# A nanobody against carbon monoxide dehydrogenase

The nanobody covers a patch of carbon monoxide dehydrogenase from Bacillales where a largely hydrophobic strand runs into a glycine-proline turn. Beside it lie helical segments that carry arginine and lysine side chains.

Target sequence: MEGMLLKIEYQHIFGLPRKIVWKYIKDEKVLGSAIPSCRSFVQTSTGLYQAEMEIILGPLKDVFAIEVKLEKEKIPSYFHLTLKGKGNLGEVNSEAELFLSDHHGSTQLSIQAEANVTGTLSGAAERVLNGGANKGIEKFFQSLEKEMKKNLYLLRKGRKV

Starting nanobody: AVQLQASGGGFVQPGGSLRLSCAASGFTSSIDYMGWFRQAPGKEREFVSAIDWDTGYPYYADSVKGRFTISRDNSKNTVYLQMNSLRAEDTATYYCAAINDDGVIFGRTTYWGQGTQVTVSS

The predicted pose of the binder on its target:
């Protein structure tokens, strides 16, 4: 079945120091909480995650089993990410490079990714990414930042109480 | 307010045909998809067919592929479902839907019309 190759380039500025972003961006609880459709998100070994999440693409709905692999880490600035997902309506295979840099006391994340989407889902995935395409990615990183700040706040409150 | 007016339901014998239509009004922003879901008594509402409003690309549930054809008329903001070779299992209330996609993992906003009954029986 012919797939759709998508290229993604995105940037986000976290209002947090780079080492804090690095700590939480790989944290299974932060990641799982940042994704509303996530049924599970667990780290199975260093740099390896398994997740199950509901994927909704336009009129289509599926449950995906997802494997995420982080490698080639340069702490606290860079990692390579491989994502493989499989559901009943299609498959996704993605590779991404994620760069963290300082931005006036905050952190800039830059992402360069390619994704191959096959099956019935490929048409809907193109619409999400091409026609207003950053809406989902933007919501994800806003949610992720919110979860990071919540976790940092709770850590600090617990220490001072 | 978004309004969806569906019509074309009815009573047919197995092997018969029906054509559903659904006219949309009241949209203040573009709609990503229009289509049809159905719900039989005691069952959950299930996807039947949808069409990408911009490209015209059709989607079908496996159970209806080859028998149902979805189409659109953008000038009338209307989606059509031609249902051929109808079977008893197609008996359900058919709901027109307009869908805005909110992102892959953040769900969708669905606007529902009133249902129209399709009954396939001898």
């Amino acid at each position: 079945m012919e797939g759709m190759l998508l290229k993604i380039e995105y940037q986000h500025i976290f209002g947090l120091p780079r080492k804090i972003v690095w700590k939480y961006i790989k944290d299974e609880k932060v990641l799982g909480s940042a994704i509303p459709s996530c049924r599970s998100f667990v780290q199975t070994s260093t740099g390896l995650y398994q997740a199950e999440m509901e994927i909704i693409l336009g009129p289509l709905k599926d449950v995906f089993a997802i494997e995420v692999k982080l490698e080639k880490e340069k702490i606290p600035s860079y990692f390579h990410l491989t994502l493989k997902g499989k559901g009943n309506l299609g498959e996704v295979n993605s590779e991404a490079e994620l760069f963290l840099s300082d931005h006036h006391g905050s952190t800039q994340l830059s992402i360069q990714a390619e994704a191959n989407v096959t099956g019935t889902l490929s048409g809907a995935a193109e619409r999400v990414l091409n026609g207003g395409a950053n809406k989902g990615i933007e919501k994800f990183f806003q949610s992720l930042e919110k979860e990071m700040k919540k976790n940092l706040y709770l850590l600090r409150k617990g220490r001072k109480v | 307010a978004v309004q969806l007016q569906a019509s074309g339901g009815g009573f047919v014998q197995p092997g018969g045909s029906l054509r559903l239509s659904c006219a949309a009004s009241g949209f203040t922003s573009s709609i990503d998809y229009m289509g049809w879901f159905r719900q039989a008594p005691g069952k959950e509402r299930e996807f039947v067919s949808a069409i990408d409003w911009d490209t015209g690309y059709p989607y079908y549930a496996d159970s209806v592929k080859g028998r149902f054809t979805i189409s659109r008329d953008n000038s009338k903001n209307t989606v059509y479902l031609q249902m051929n070779s109808l079977r008893a299992e197609d008996t359900a209330t058919y709901y027109c839907a307009a869908i805005n996609d909110d992102g892959v993992i953040f769900g969708r906003t669905t606007y529902w019309g009133q249902g129209t009954q399709v009954t396939v029986s001898s």

Residues are numbered sequentially along each chain, not by an antibody scheme. All structures and outcomes here are predictions from a model, and none has been checked by experiment.

At the start, binder Tyr33, Phe47, Ala50, Tyr59 and Ile99 surround the turn at target Pro59. Binder Asp32, Asp52 and Asp54 form salt bridges with target Arg127, while CDR3 lies along the target strand from Ile55 to Leu57. Each mutant is compared with the reference, the best design so far, and its mutations are carried forward only if it ranks better.

## Val104 to Gly

Val104, in CDR3, rests against target Ile55 and Leu57 and shares a backbone hydrogen bond with Ile56. With glycine, predicted affinity is higher, and this mutant becomes the reference.

Gly104 only grazes the target, and binder Ile105 takes over all three strand contacts. Binder Asp101 and Asp102 lose their hydrogen bonds to the target. The loop appears to shift by one residue, perhaps because isoleucine fits the strand better.

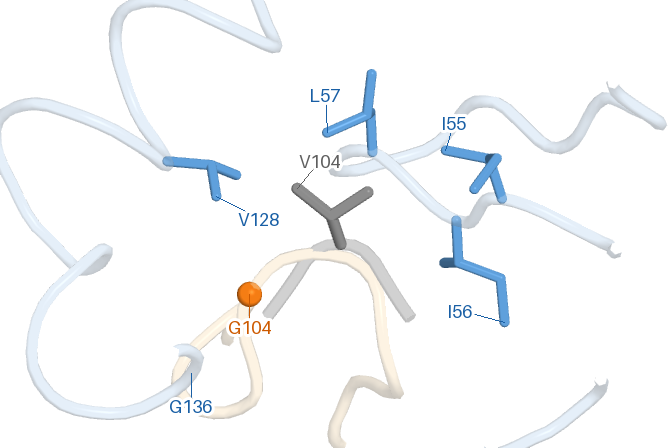
Val104 (gray) to Gly (orange), with target Ile55, Ile56, Leu57, Val128 and Gly136 in blue. Each close-up shows one of several predicted models, with close polar atoms joined by dashes; only those that persist from model to model count as bonds in the text.

## Asp102 to Thr

Asp102, in CDR3, now just brushes target Lys135. The threonine mutant ranks worse. Thr102 makes no lasting contact, and binder Asp32 and Tyr33 lose hold of target Arg127. Removing a negative charge near lysine may contribute, though it does not readily explain those distant losses.

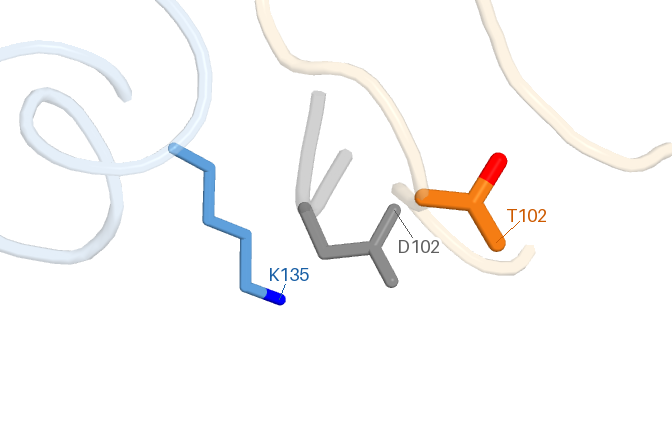
Asp102 to Thr, with target Lys135.

## Asp32 to Tyr

Asp32, in CDR1, lies against target Arg127 and forms a salt bridge with it. Predicted affinity is far lower with tyrosine. The complex cannot be modelled reliably, plausibly because a bulky neutral ring cannot replace the charge pair.

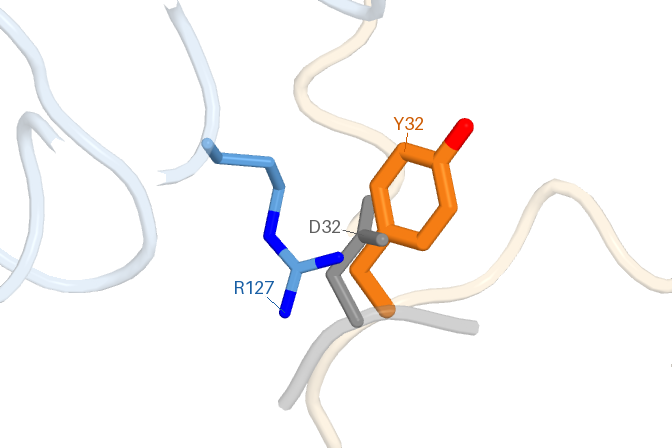
Asp32 to Tyr, with target Arg127.

## Asp54 to Glu and Asn100 to Arg

Asp54, in CDR2, also pairs with target Arg127, while Asn100 in CDR3 has no regular partner. The double mutant ranks about level with the reference. Neither new side chain holds on to the target, suggesting that this particular salt bridge is dispensable.

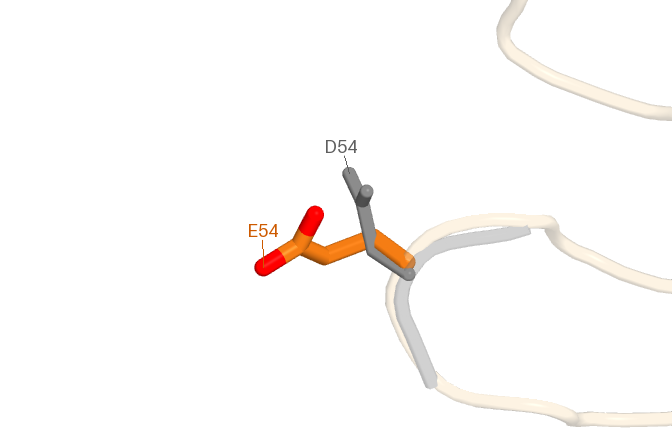
Asp54 to Glu, with the old binder laid onto the new pose and no target residue near enough to draw.

## Ile105 to Phe and Arg108 to Gln

In CDR3, Ile105 sits against target Ile55 and Leu57 and pairs with the Ile56 backbone. Binder Arg108 leans on target Ile56 and hydrogen-bonds to the backbone of Gly58 and Pro59. Together the mutations rank far worse. No dependable pose emerges, and this mutant alone cannot separate their effects.

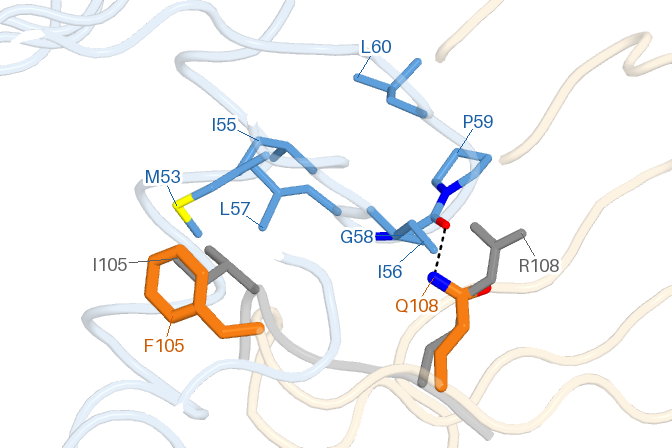
Ile105 to Phe and Arg108 to Gln, with target Met53 and Ile55 through Leu60.

## Ile99 to Leu

Ile99, early in CDR3, touches target Pro59. Predicted affinity is essentially unchanged with leucine. The proline contact persists, so either hydrophobic isomer seems adequate in this reference.

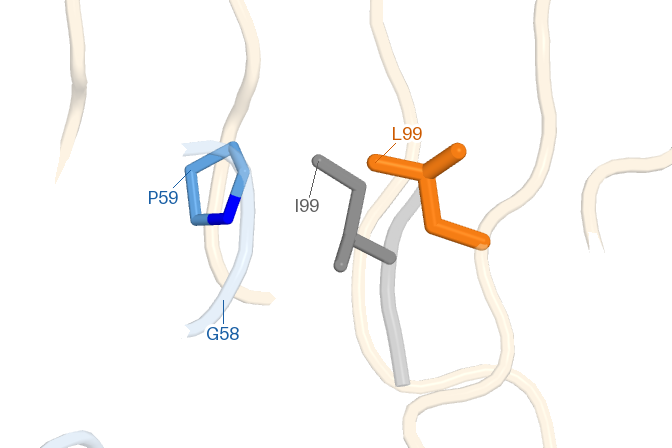
Ile99 to Leu, with target Gly58 and Pro59.

## Ala50 to Asp and Asp102 to Trp

Ala50, in CDR2, sits against target Pro59, and binder Asp102 skims target Lys135. This pair ranks far worse and yields no trustworthy pose. Burying a charge against proline could be costly, as could a large ring in CDR3, but neither effect is isolated.

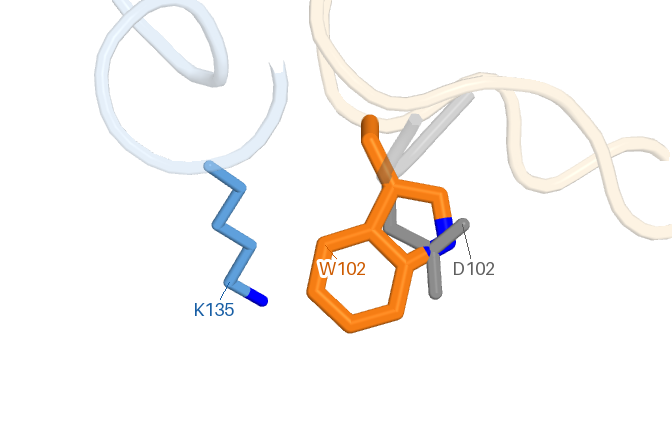
Asp102 to Trp, laid onto the earlier design's pose, with target Lys135.

## Tyr33 to Phe

Tyr33, in CDR1, contacts target Gly58, Pro59 and Arg127. Removing its hydroxyl leaves the ranking about the same. Phe33 still covers the turn and touches target Val128 instead of Arg127, which suggests that the ring matters more than the hydroxyl.

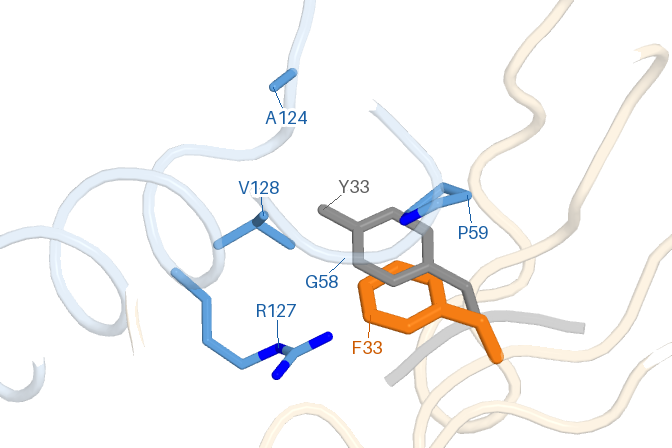
Tyr33 to Phe, with target Gly58, Pro59, Arg127 and Val128.

## Arg108 to Lys

Arg108 contacts target Ile56 and donates hydrogen bonds to the turn's backbone. With lysine, predicted affinity is far lower, and the binder's placement is uncertain. Positive charge alone seems insufficient, perhaps because an amine cannot reproduce the hydrogen-bond geometry of arginine's flat guanidinium group.

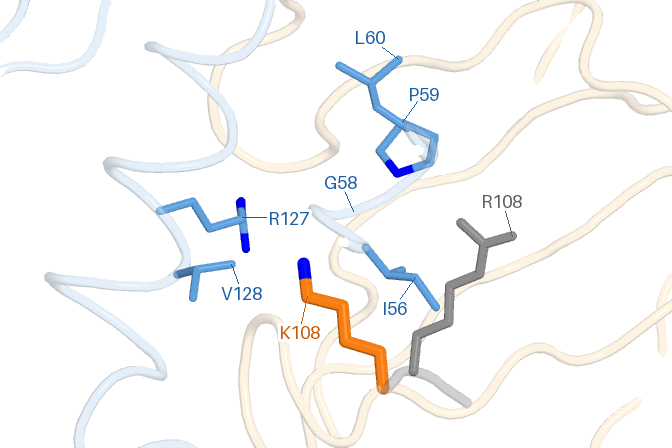
Arg108 to Lys, laid onto the earlier design's pose, with target Ile56, Gly58, Pro59 and Leu60.

## Arg108 to Gln

Here a neutral amide replaces the same arginine beside target Ile56, Gly58 and Pro59. The mutant ranks worse. Gln108 touches target Ile56 and Lys61 but makes no hydrogen bonds to the turn, and binder Asp32 loses its salt bridge. Both losses may contribute.

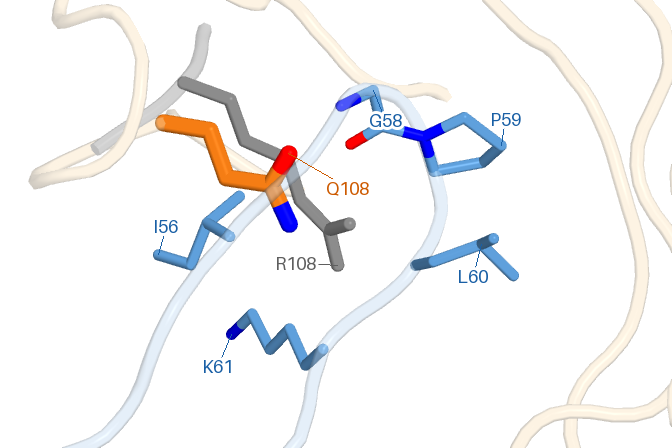
Arg108 to Gln, with target Ile56, Gly58, Pro59 and Lys61.

## Asp54 to Lys

This mutation reverses the charge of binder Asp54, a partner of target Arg127. Predicted affinity hardly moves. Lys54 makes only glancing contact with the arginine and other contacts hold, again suggesting that this position needs no acid.

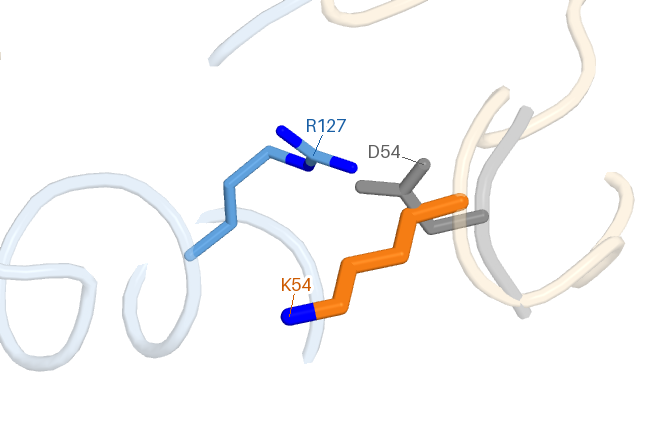
Asp54 to Lys, with target Arg127.

## Ile105 to Phe and Arg108 to Ala

Binder Ile105 lies along the target strand, and Arg108 bonds to the turn. This double mutant ranks about the same as the reference.

Ala108 scarcely reaches the target. Phe105 keeps the backbone bond to target Ile56 and contacts Leu57, Ala125, Val128 and Leu129. That broader packing may offset the missing arginine, but the contacts do not explain why the same ring fares so much worse alongside Gln108.

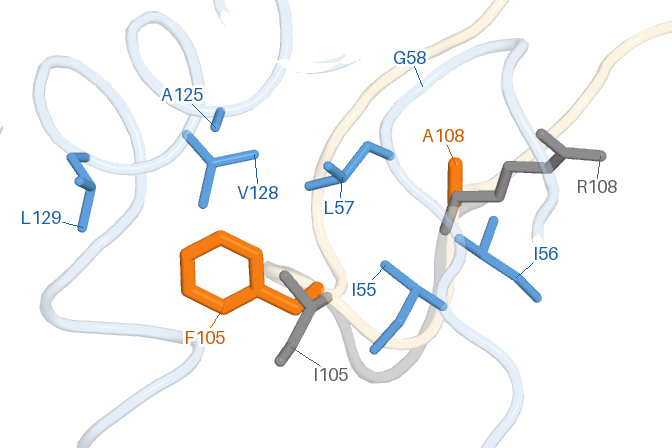
Ile105 to Phe and Arg108 to Ala, with target Ile56, Leu57, Ala125, Val128 and Leu129.

## Gly104 to His

Gly104 makes only faint contact with target Ile56, Val128 and Gly136. The histidine mutant ranks better and becomes the reference.

His104 settles against target Gly136, whose backbone now hydrogen-bonds to that of binder Gly103. Binder Phe106 also gains target Ile35 and Met53. A glycine leaves the helix surface open, so a flat ring may fit there and steady CDR3.

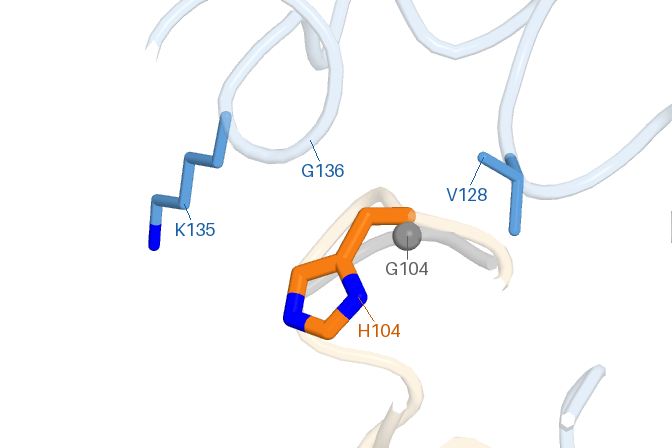
Gly104 to His, with target Val128, Lys135 and Gly136.

## Ile99 to Leu, with His104

In this reference, Ile99 touches both target Gly58 and Pro59. Predicted affinity is lower with leucine. Leu99 retains only the proline, and binder Phe106 loses target Met53. The swap was neutral earlier, so the loop may now be more sensitive to side-chain shape.

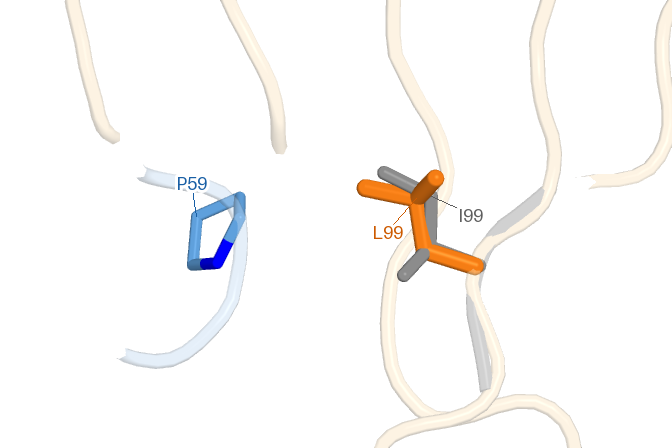
Ile99 to Leu, with the old binder laid onto the new pose, beside target Pro59.

## Asp32 to Gly

Glycine removes the binder side chain that lies against target Arg127 and pairs with its charge. The mutant ranks far worse. Gly32 hardly meets the arginine, and CDR3 loses contacts with target Met53, Ile55 and Gly136. Since both a large and a tiny replacement fare badly, the carboxylate itself probably matters.

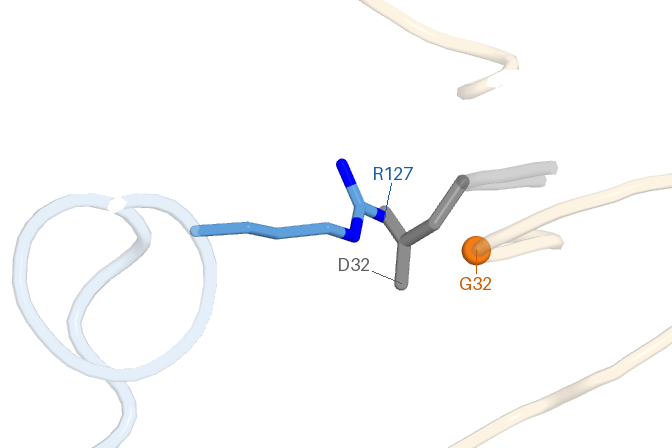
Asp32 to Gly, with target Arg127.

## Tyr33 to Glu

Tyr33 spans target Gly58, Pro59 and Arg127. Glutamate gives a far lower predicted affinity, with no reliable pose. Despite the nearby arginine, this spot seems to need a ring against the proline, as tyrosine and phenylalanine both provide.

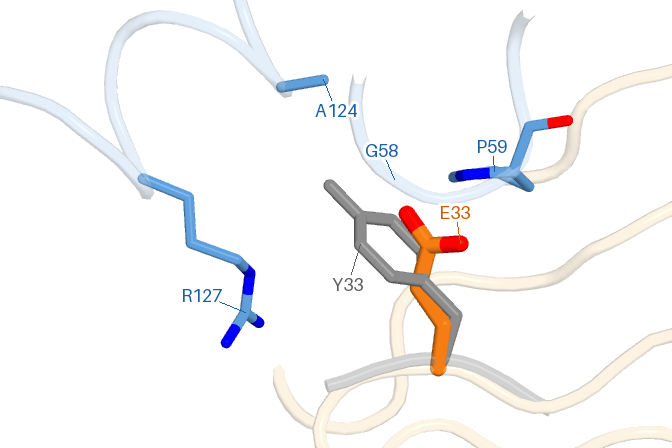
Tyr33 to Glu, laid onto the earlier design's pose, with target Gly58, Pro59, Ala124 and Arg127.

## Arg108 to Gln, with His104

Arg108 now rests on target Ile56 and bonds to the Gly58 backbone. Glutamine ranks far worse in this setting. The pose is too uncertain to interpret, though losing the bond to the turn is again a plausible cause.

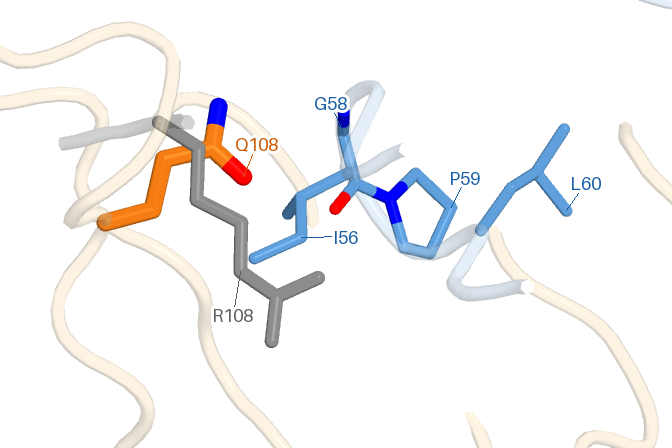
Arg108 to Gln, with target Ile56, Gly58, Pro59 and Leu60.

## Gly103 to Gln and Gly107 to Ser

In CDR3, Gly103 shares a backbone hydrogen bond with target Gly136, and Gly107 lightly touches target Ile56. Predicted affinity is higher with the pair, and both mutations are kept.

Those contacts persist, while binder Ile105 trades target Ile55 for Leu129. The contacts offer no clear explanation. Replacing glycines may stiffen the loop, but neither mutation can be credited alone.

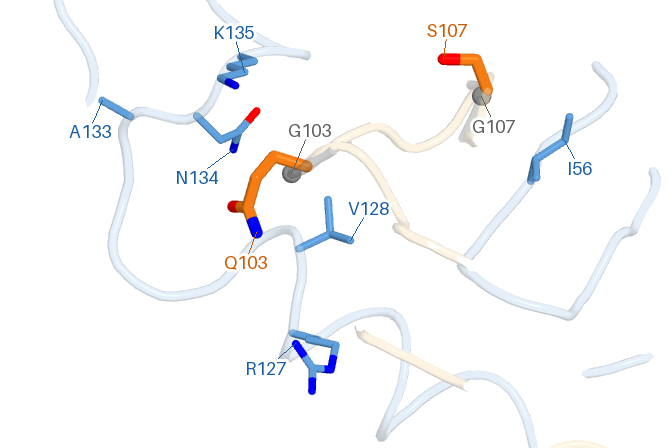
Gly103 to Gln and Gly107 to Ser, with target Ile56, Arg127, Val128 and Ala133 through Lys135.

## The best design

This last mutant is the best of the series and ranks far better than the start, from which it differs by Gly103 to Gln, Val104 to His and Gly107 to Ser. Its interface is predicted with moderate confidence.

Final nanobody: AVQLQASGGGFVQPGGSLRLSCAASGFTSSIDYMGWFRQAPGKEREFVSAIDWDTGYPYYADSVKGRFTISRDNSKNTVYLQMNSLRAEDTATYYCAAINDDQHIFSRTTYWGQGTQVTVSS

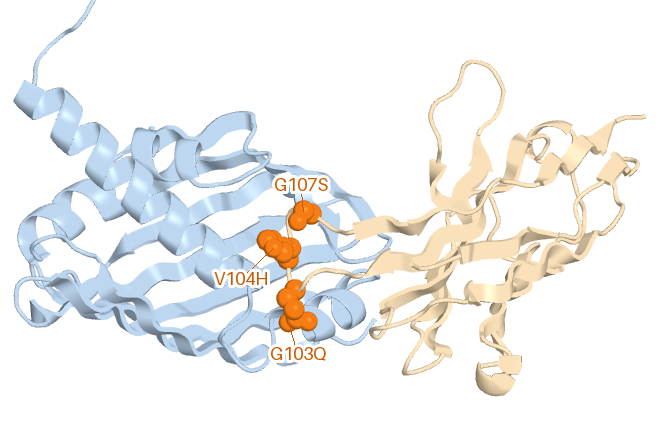
The final complex, with the target pale blue, the binder pale orange and side chains that differ from the start as orange spheres.

## What this target wants from a binder

Facing target Arg127, the predictions favor aspartate at binder position 32, whereas position 54 tolerates even a reversed charge. Around target Pro59, they favor an aromatic ring at binder position 33 and isoleucine at 99. Binder Phe47, Asp52, Tyr59 and Phe106 also line the interface, but their preferences are untested.

In CDR3, the predictions favor histidine at 104 against target Gly136, and glutamine at 103 together with serine at 107. They also favor a hydrophobic residue at 105 whose backbone pairs with target Ile56, and arginine at 108 to bond to the turn. Only alanine combined with Phe105 replaces that arginine without a predicted cost.

The binder changes to avoid, by these predictions, are removing the acid at 32, putting one at 33, and using lysine or glutamine at 108. Threonine at 102 is also disfavored, as is aspartate at 50 combined with tryptophan at 102.